Q: The target is a polymerase nucleotidyl transferase domain-containing protein from an Anaerolineae bacterium, and its site mixes oily side chains with charges of both signs. How can a nanobody cover the oily parts while compensating the polar groups for the water they lose? Numbering runs sequentially along each chain, without an antibody scheme.

The target: MARLTLLELIAEVQAFLRRLGATEAILFGSRARGEELLNSDVDLVIISPNFAGRTFPERLRLLQEQWTLPLFLEGLPYTPEEIEELRHSRGIVARALEEGIHIHCGCVYGEQIVRALRPEELP

The starting nanobody: QVQLQESGGGLVQAGGSLRLSCAVSGSSIRNSDVDWYRQAPGKQRELVASLTSDDDTYYADSVKGRFTITRDNAKNTVYLQMNSLKPEDTAVYYCHAIIPTDDPDRPYRQYWGQGTQVTVSS

Folding the sequences together gives this model.
């Protein structure tokens, strides 16, 4: 298992989002808190309008097709509309949105990504 | 805890057949999506065959007409029948399952087997 820094992980997630055509992910769990073991899963909420009309299993297969790291992806693929509903719940997604690291693909009309933001840096 | 264990791989001559099995323990596959993936050295893992909970199937173009995915719910086992094998089918084959949960934030979980080697000689 290769050791991966948080910055390297964020860069890989950004590349993953671009391949997937998604706009944003939220990294949560042990890797977001700096508490990970070498082989810890990568926990992501993935947000894209392109998930609309796809079943959750179909979305999970899309993630698997584009994920290249030798770490297990615990992905939660949702549309923006679904995220707005889940944001007000008391579940995993709401906690990830409040406590996680927000990663943007930077895919605005072909421009490269500039950086990821922590939750306290977002409006 | 859910575990997936593949078997049935091995060395086979081109034109031959193999049947892979994936025994699932710890949960029922009855209402699950089940898949086979493969990964050749230096290549990305690719979806080979898929069987949805509604019994719809998908096959990669490279295997269509030669491979068949099935499940036996009573034995909680997924199969991949591979006929007319070619050297380019050489890969590690992985069983994959997408199993429903009761959590509205995580309605499905994914599980992988450890893989079984298939080697097709010319």

A: We can compare each mutant with the incumbent, the best design so far, from which it is made. All structures and binding effects here are inferred by computation, not observed.

Q: Binder Pro104, in CDR3, only grazes target Tyr78. What does P104R do?

A: Predicted affinity is higher, and this mutant becomes the incumbent. Arg104 also just grazes Tyr78, so the contacts don't explain the gain.

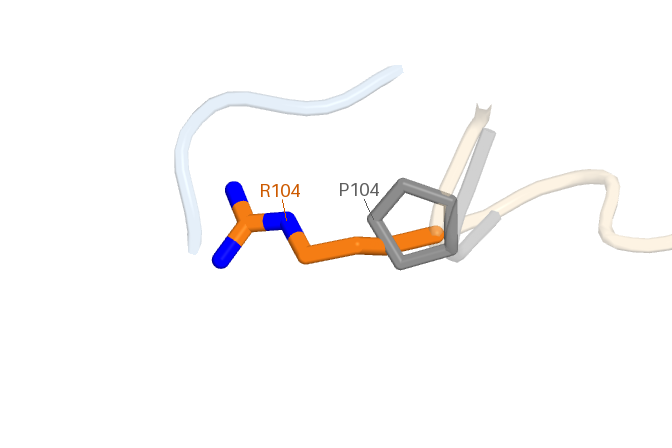
P104R, with the old side chain gray and the new orange; target residues, blue in other close-ups, are too distant to draw. Each close-up shows one of several predicted models, with close polar atoms joined by dashes; the description keeps to bonds found in a majority of the models.

Q: Binder Pro107 rests against target Phe56. How does P107N fare?

A: It is far less likely to bind, by the model, and is dropped. No reliable pose emerges. Proline may supply both a nonpolar face and a constraint on the loop's shape.

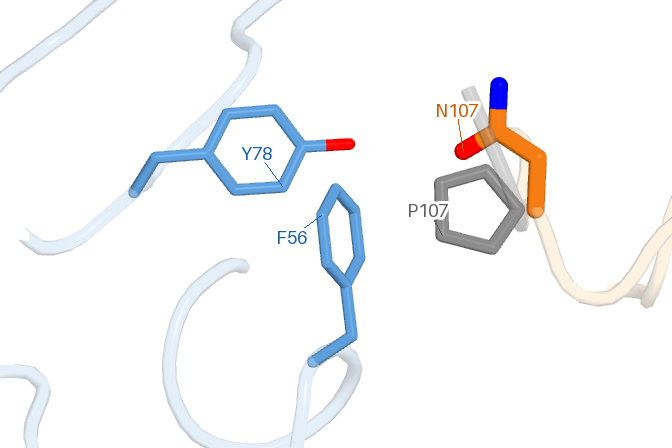
P107N laid onto the earlier pose, with target Phe56 and Tyr78.

Q: Binder Arg106 forms a salt bridge with target Glu74 and lies against Leu76. Binder Gln110 touches target Leu60 and hydrogen-bonds to Gln64. What about R106K/Q110L?

A: The pair is computed to be very unfavorable, so the incumbent stays. The binder cannot be placed with confidence. Leucine's side chain cannot hydrogen-bond, which may matter, but either change could be responsible.

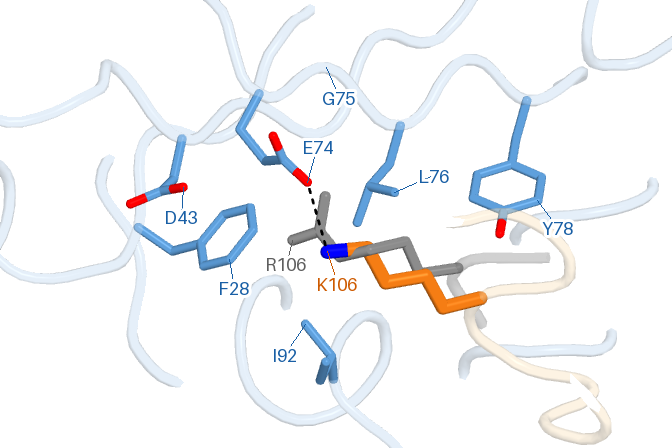
R106K, with target residues including Asp43, Glu74 and Leu76.

Q: And I98V/R109Q? Binder Ile98 contacts target Pro57, Leu60 and Arg61, while binder Arg109 makes a second salt bridge to target Glu74.

A: The modelled interface deteriorates sharply, and neither change is kept. Val98 reaches only Leu60, and Gln109 holds Glu74 by a hydrogen bond. The lost packing and charge pairing probably outweigh a new contact between binder Gln44 and target Thr68.

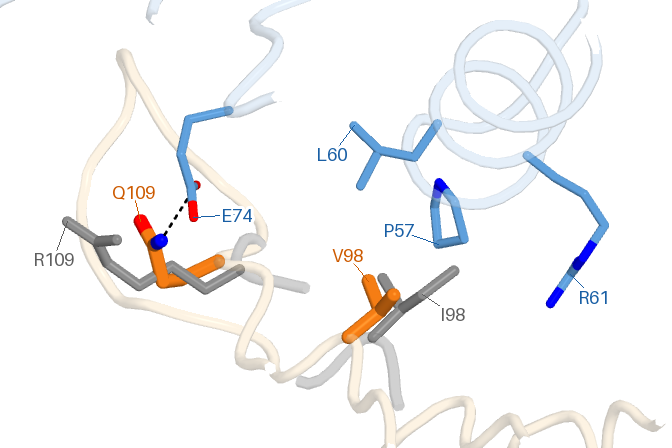
I98V/R109Q, with target Pro57, Leu60, Arg61 and Glu74.

Q: R106K/Q110T again replaces the binder's arginine at target Glu74 and Leu76, and its glutamine at target Leu60 and Gln64. What happens?

A: Predicted affinity is much lower, and the incumbent stands. Lys106 retains both contacts, and binder Arg104 gains a backbone hydrogen bond to target Tyr78, but Thr110 loses Gln64 and scarcely reaches Leu60. Threonine may be too short, though a cost from lysine cannot be excluded.

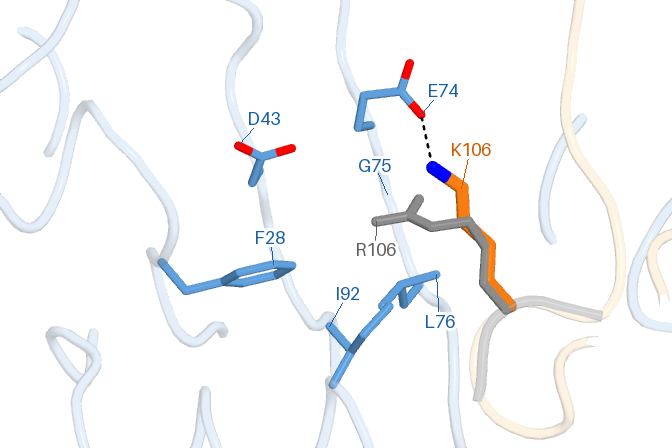
R106K, with target residues including Phe28, Glu74 and Leu76.

Q: Binder Ser50, in CDR2, hydrogen-bonds to target Arg61. Binder Asp105 nestles against target Gly91, Ile92 and Val93, hydrogen-bonding to the backbone of the latter two, while its own backbone bonds to target Tyr78. What does S50E/D105A do?

A: It is expected to reduce affinity greatly and is set aside, with no dependable pose. Alanine lacks the carboxylate that accepts those hydrogen bonds, a plausible cause, although the larger Glu50 could contribute.

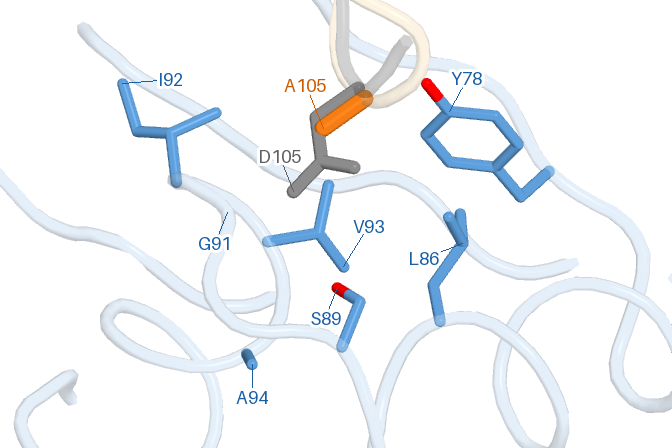
D105A, with target residues including Tyr78, Gly91, Ile92 and Val93.

Q: Binder Pro107 and Tyr108 both lean on target Phe56, and the tyrosine also on Pro57. How about P107L/Y108F?

A: This mutant is computed to be strongly unfavorable and is discarded. Both new residues keep those partners, but the pose shifts, and binder Asp33 and Ile98 stop packing against target Arg61. Preserving nonpolar character may not preserve the loop's fit.

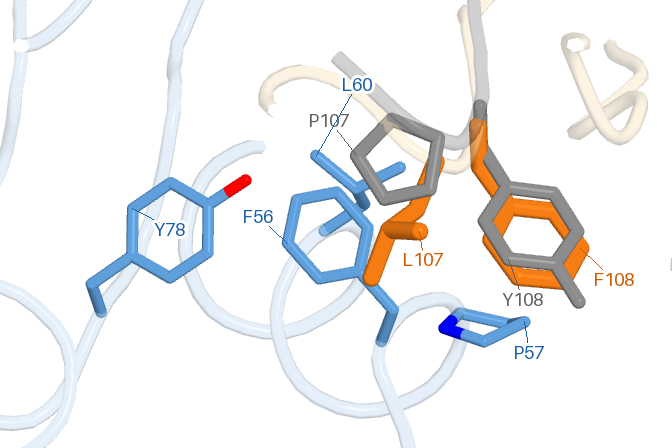
P107L/Y108F, with target Phe56, Pro57, Leu60 and Tyr78.

Q: Binder Asn31, in CDR1, has no lasting target contact, whereas Gln110 meets target Leu60 and Gln64. What comes of N31D/Q110E?

A: The modelled interface improves, and both changes join Arg104 in the incumbent. Asp31 still has no steady partner, while Glu110 keeps the packing and the hydrogen bond to Gln64. Glutamate has glutamine's reach and may accept that bond more strongly, but this pair cannot assign credit.

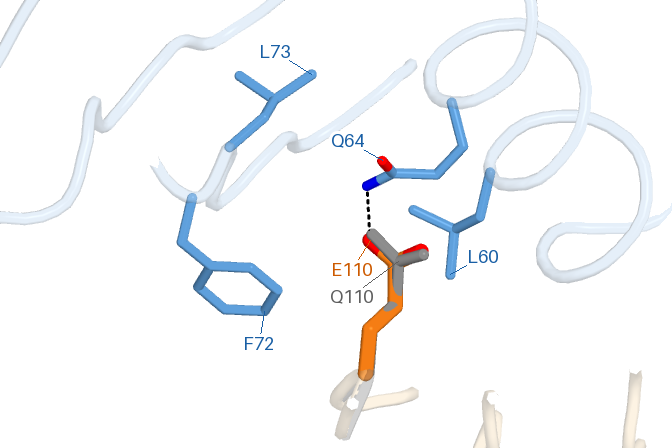
Q110E, with target Leu60, Gln64, Phe72 and Leu73.

Q: Also in CDR1, binder Asp33 touches target Pro57 and Arg61, forming a salt bridge with the arginine, which binder Val34 merely brushes. What about D33E/V34F?

A: Together they are expected to enhance affinity, and both are carried forward. Glu33 keeps Pro57 and the salt bridge but no longer packs against Arg61, and Phe34 remains marginal. Binder Asp105 gains packing against target Ile92, while binder Ser50 loses its bond to Arg61. A subtle reseating may help, though the contacts give no clear explanation.

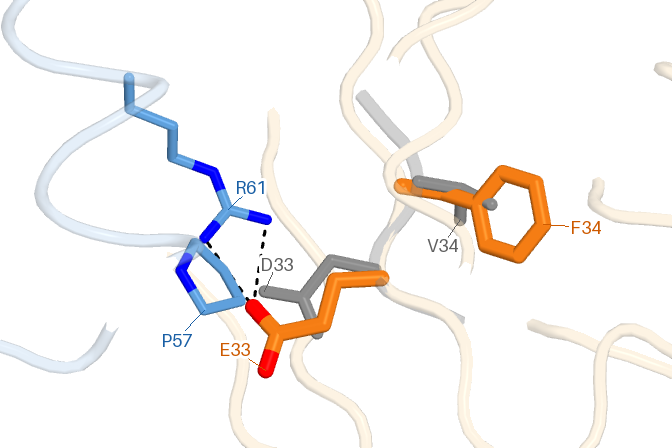
D33E/V34F, with target Pro57 and Arg61.

Q: L51M/Y108E replaces a binder leucine that skims target Arg61 and the tyrosine covering target Phe56 and Pro57. How does it compare?

A: By the model, it is much less likely to bind, leaving the incumbent in place. No convincing pose is found. Putting a charge against that nonpolar patch is probably costly, although Met51's share is unknown.

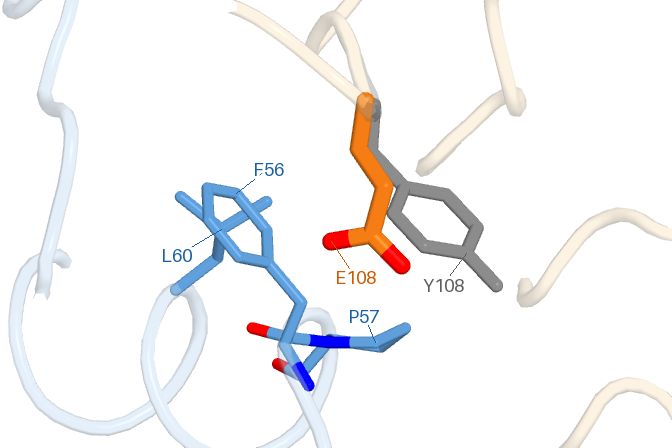
Y108E laid onto the earlier pose, with target Phe56, Pro57 and Leu60.

Q: In the incumbent, binder Arg104 now lies against target Leu86, and binder Tyr108 still covers target Phe56 and Pro57. What does R104Y/Y108G give?

A: Much lower predicted affinity, so it is dropped. Neither new residue holds a steady contact, and the binder shifts. Its Asp105 stops packing against target Ile92, and its framework Arg45 loses a hydrogen bond to the backbone of target Gln64. Removing the ring at 108 may loosen the loop, but the two effects aren't separated.

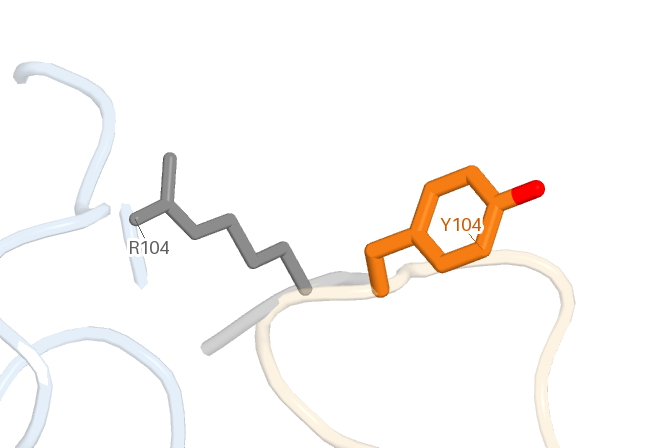
R104Y, with the old binder laid onto the new pose and no target residue near enough to draw.

Q: Binder Glu33 pairs with target Arg61 and touches Pro57; binder Arg106 pairs with target Glu74 and touches Leu76. And E33N/R106L?

A: The modelled interface deteriorates severely, and the incumbent remains. The Pro57 and Leu76 contacts survive, but both salt bridges vanish. The pose moves, costing binder Ile98 its contact with Arg61 and binder Asp105 its Gly91 packing and Ile92 hydrogen bond on the target. The charge pairs seem to help align the interface.

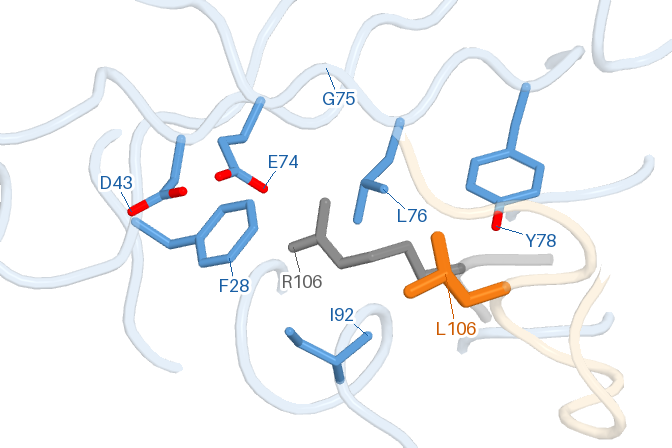
R106L, with target residues including Glu74, Leu76 and Ile92.

Q: Binder Asp35 also forms a salt bridge with target Arg61, and binder Asp105 grips the target backbone at Ile92 and Val93. What follows from D35Y/D105I?

A: A large reduction in affinity is expected, and neither is kept. There is no trustworthy pose to inspect. Each change swaps a small, engaged carboxylate for uncharged bulk, so either could be damaging.

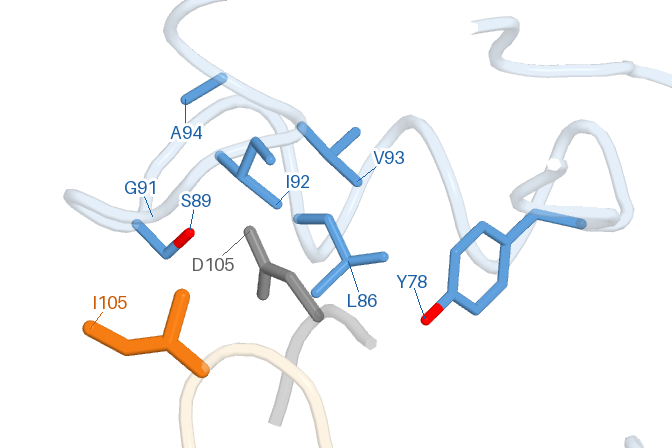
D105I laid onto the earlier pose, with target residues including Gly91, Ile92 and Val93.

Q: What about E110Q alone? Binder Glu110 contacts target Leu60 and Gln64, with a hydrogen bond to the latter.

A: The reversal is computed to be unfavorable, so glutamate stays. Gln110 keeps only Leu60, and binder Arg45 loses its bonds to Gln64's side chain and backbone. This isolates a predicted benefit of Glu110, perhaps through organizing the polar network around Gln64.

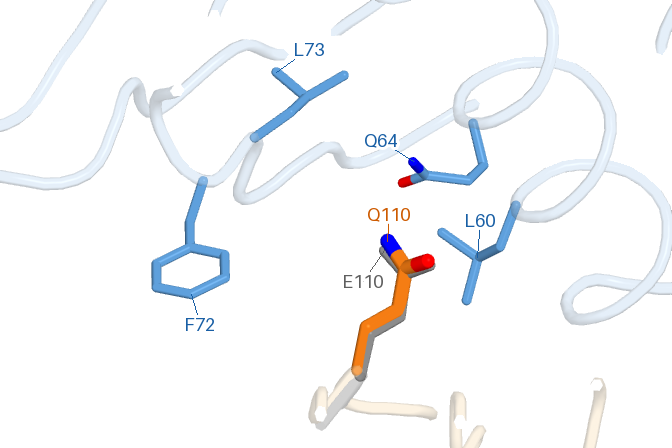
E110Q, with target Leu60, Gln64, Phe72 and Leu73.

Q: D105E lengthens the binder residue that meets target Tyr78, Gly91, Ile92 and Val93. What is the effect?

A: Predicted affinity is about the same, and the incumbent keeps Asp105. Glu105 preserves those interactions, adding contact with target Leu86 and a hydrogen bond to Ser89. The cost of ordering a more flexible side chain may offset the additions.

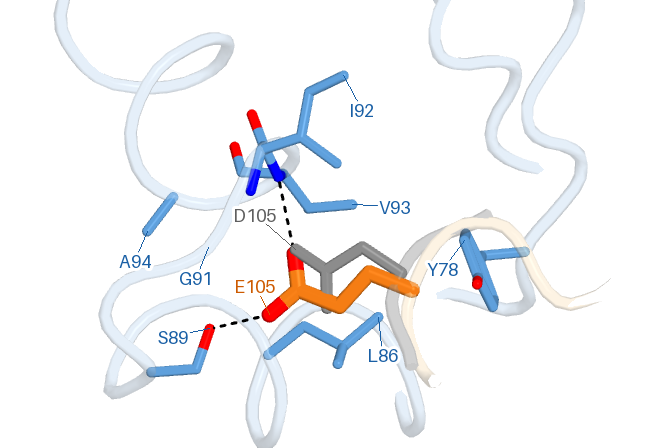
D105E, with target residues including Leu86, Ser89, Ile92 and Val93.

Q: Binder Glu33 engages target Pro57 and Arg61, and binder Arg104 touches target Leu86. How does E33D/R104S fare?

A: It is less likely to bind, by the model, and is not adopted. Asp33 keeps the salt bridge and packs against both partners, and binder Ile98 regains target Leu60. Ser104, however, leaves Leu86 and only brushes target Tyr78. That loss may matter, but neither change is isolated.

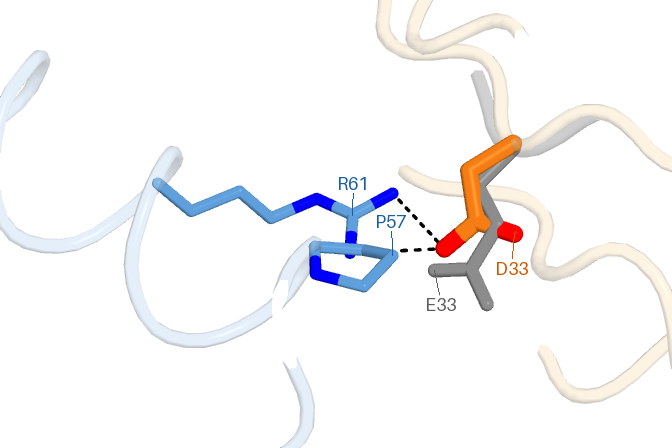
E33D, with target Pro57 and Arg61.

Q: Which design is best overall?

A: The one carrying N31D/D33E/V34F/P104R/Q110E. Its predicted affinity is far higher than the starting design's, and its interface is modelled with confidence.

Its sequence: QVQLQESGGGLVQAGGSLRLSCAVSGSSIRDSEFDWYRQAPGKQRELVASLTSDDDTYYADSVKGRFTITRDNAKNTVYLQMNSLKPEDTAVYYCHAIIPTDDRDRPYREYWGQGTQVTVSS

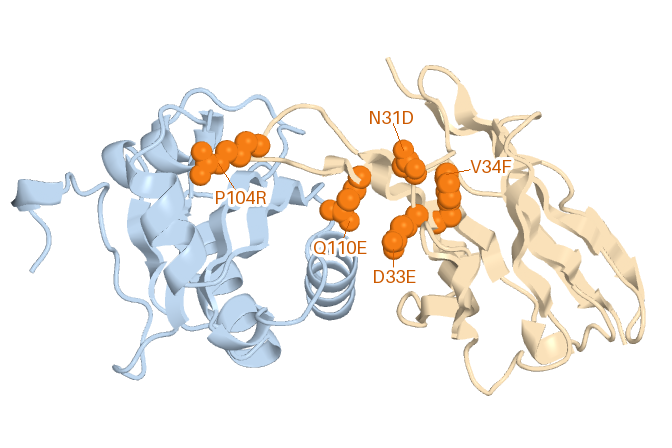
The final complex, with the target pale blue, the binder pale orange and side chains that differ from the start as orange spheres.

Q: So what does this target want from a binder?

A: The predictions favor acids at binder positions 33 and 35 for target Arg61, and arginines at 106 and 109 for target Glu74. They favor aspartate or glutamate at 105 for the target backbone at Ile92 and Val93, and Glu110, joined by framework Arg45, for target Gln64.

For packing, the favored binder sets Pro107 and Tyr108 against target Phe56, Ile98 against target Pro57 and Arg61, and Arg104 against target Leu86. Its Trp112, never varied, covers target Gln64 and Phe72.

Much of the evidence comes from paired changes, but the predictions argue against neutralizing the salt bridges, removing the acid at 105, replacing Pro107, stripping the ring from 108, or shortening the side chains at 98 and 110.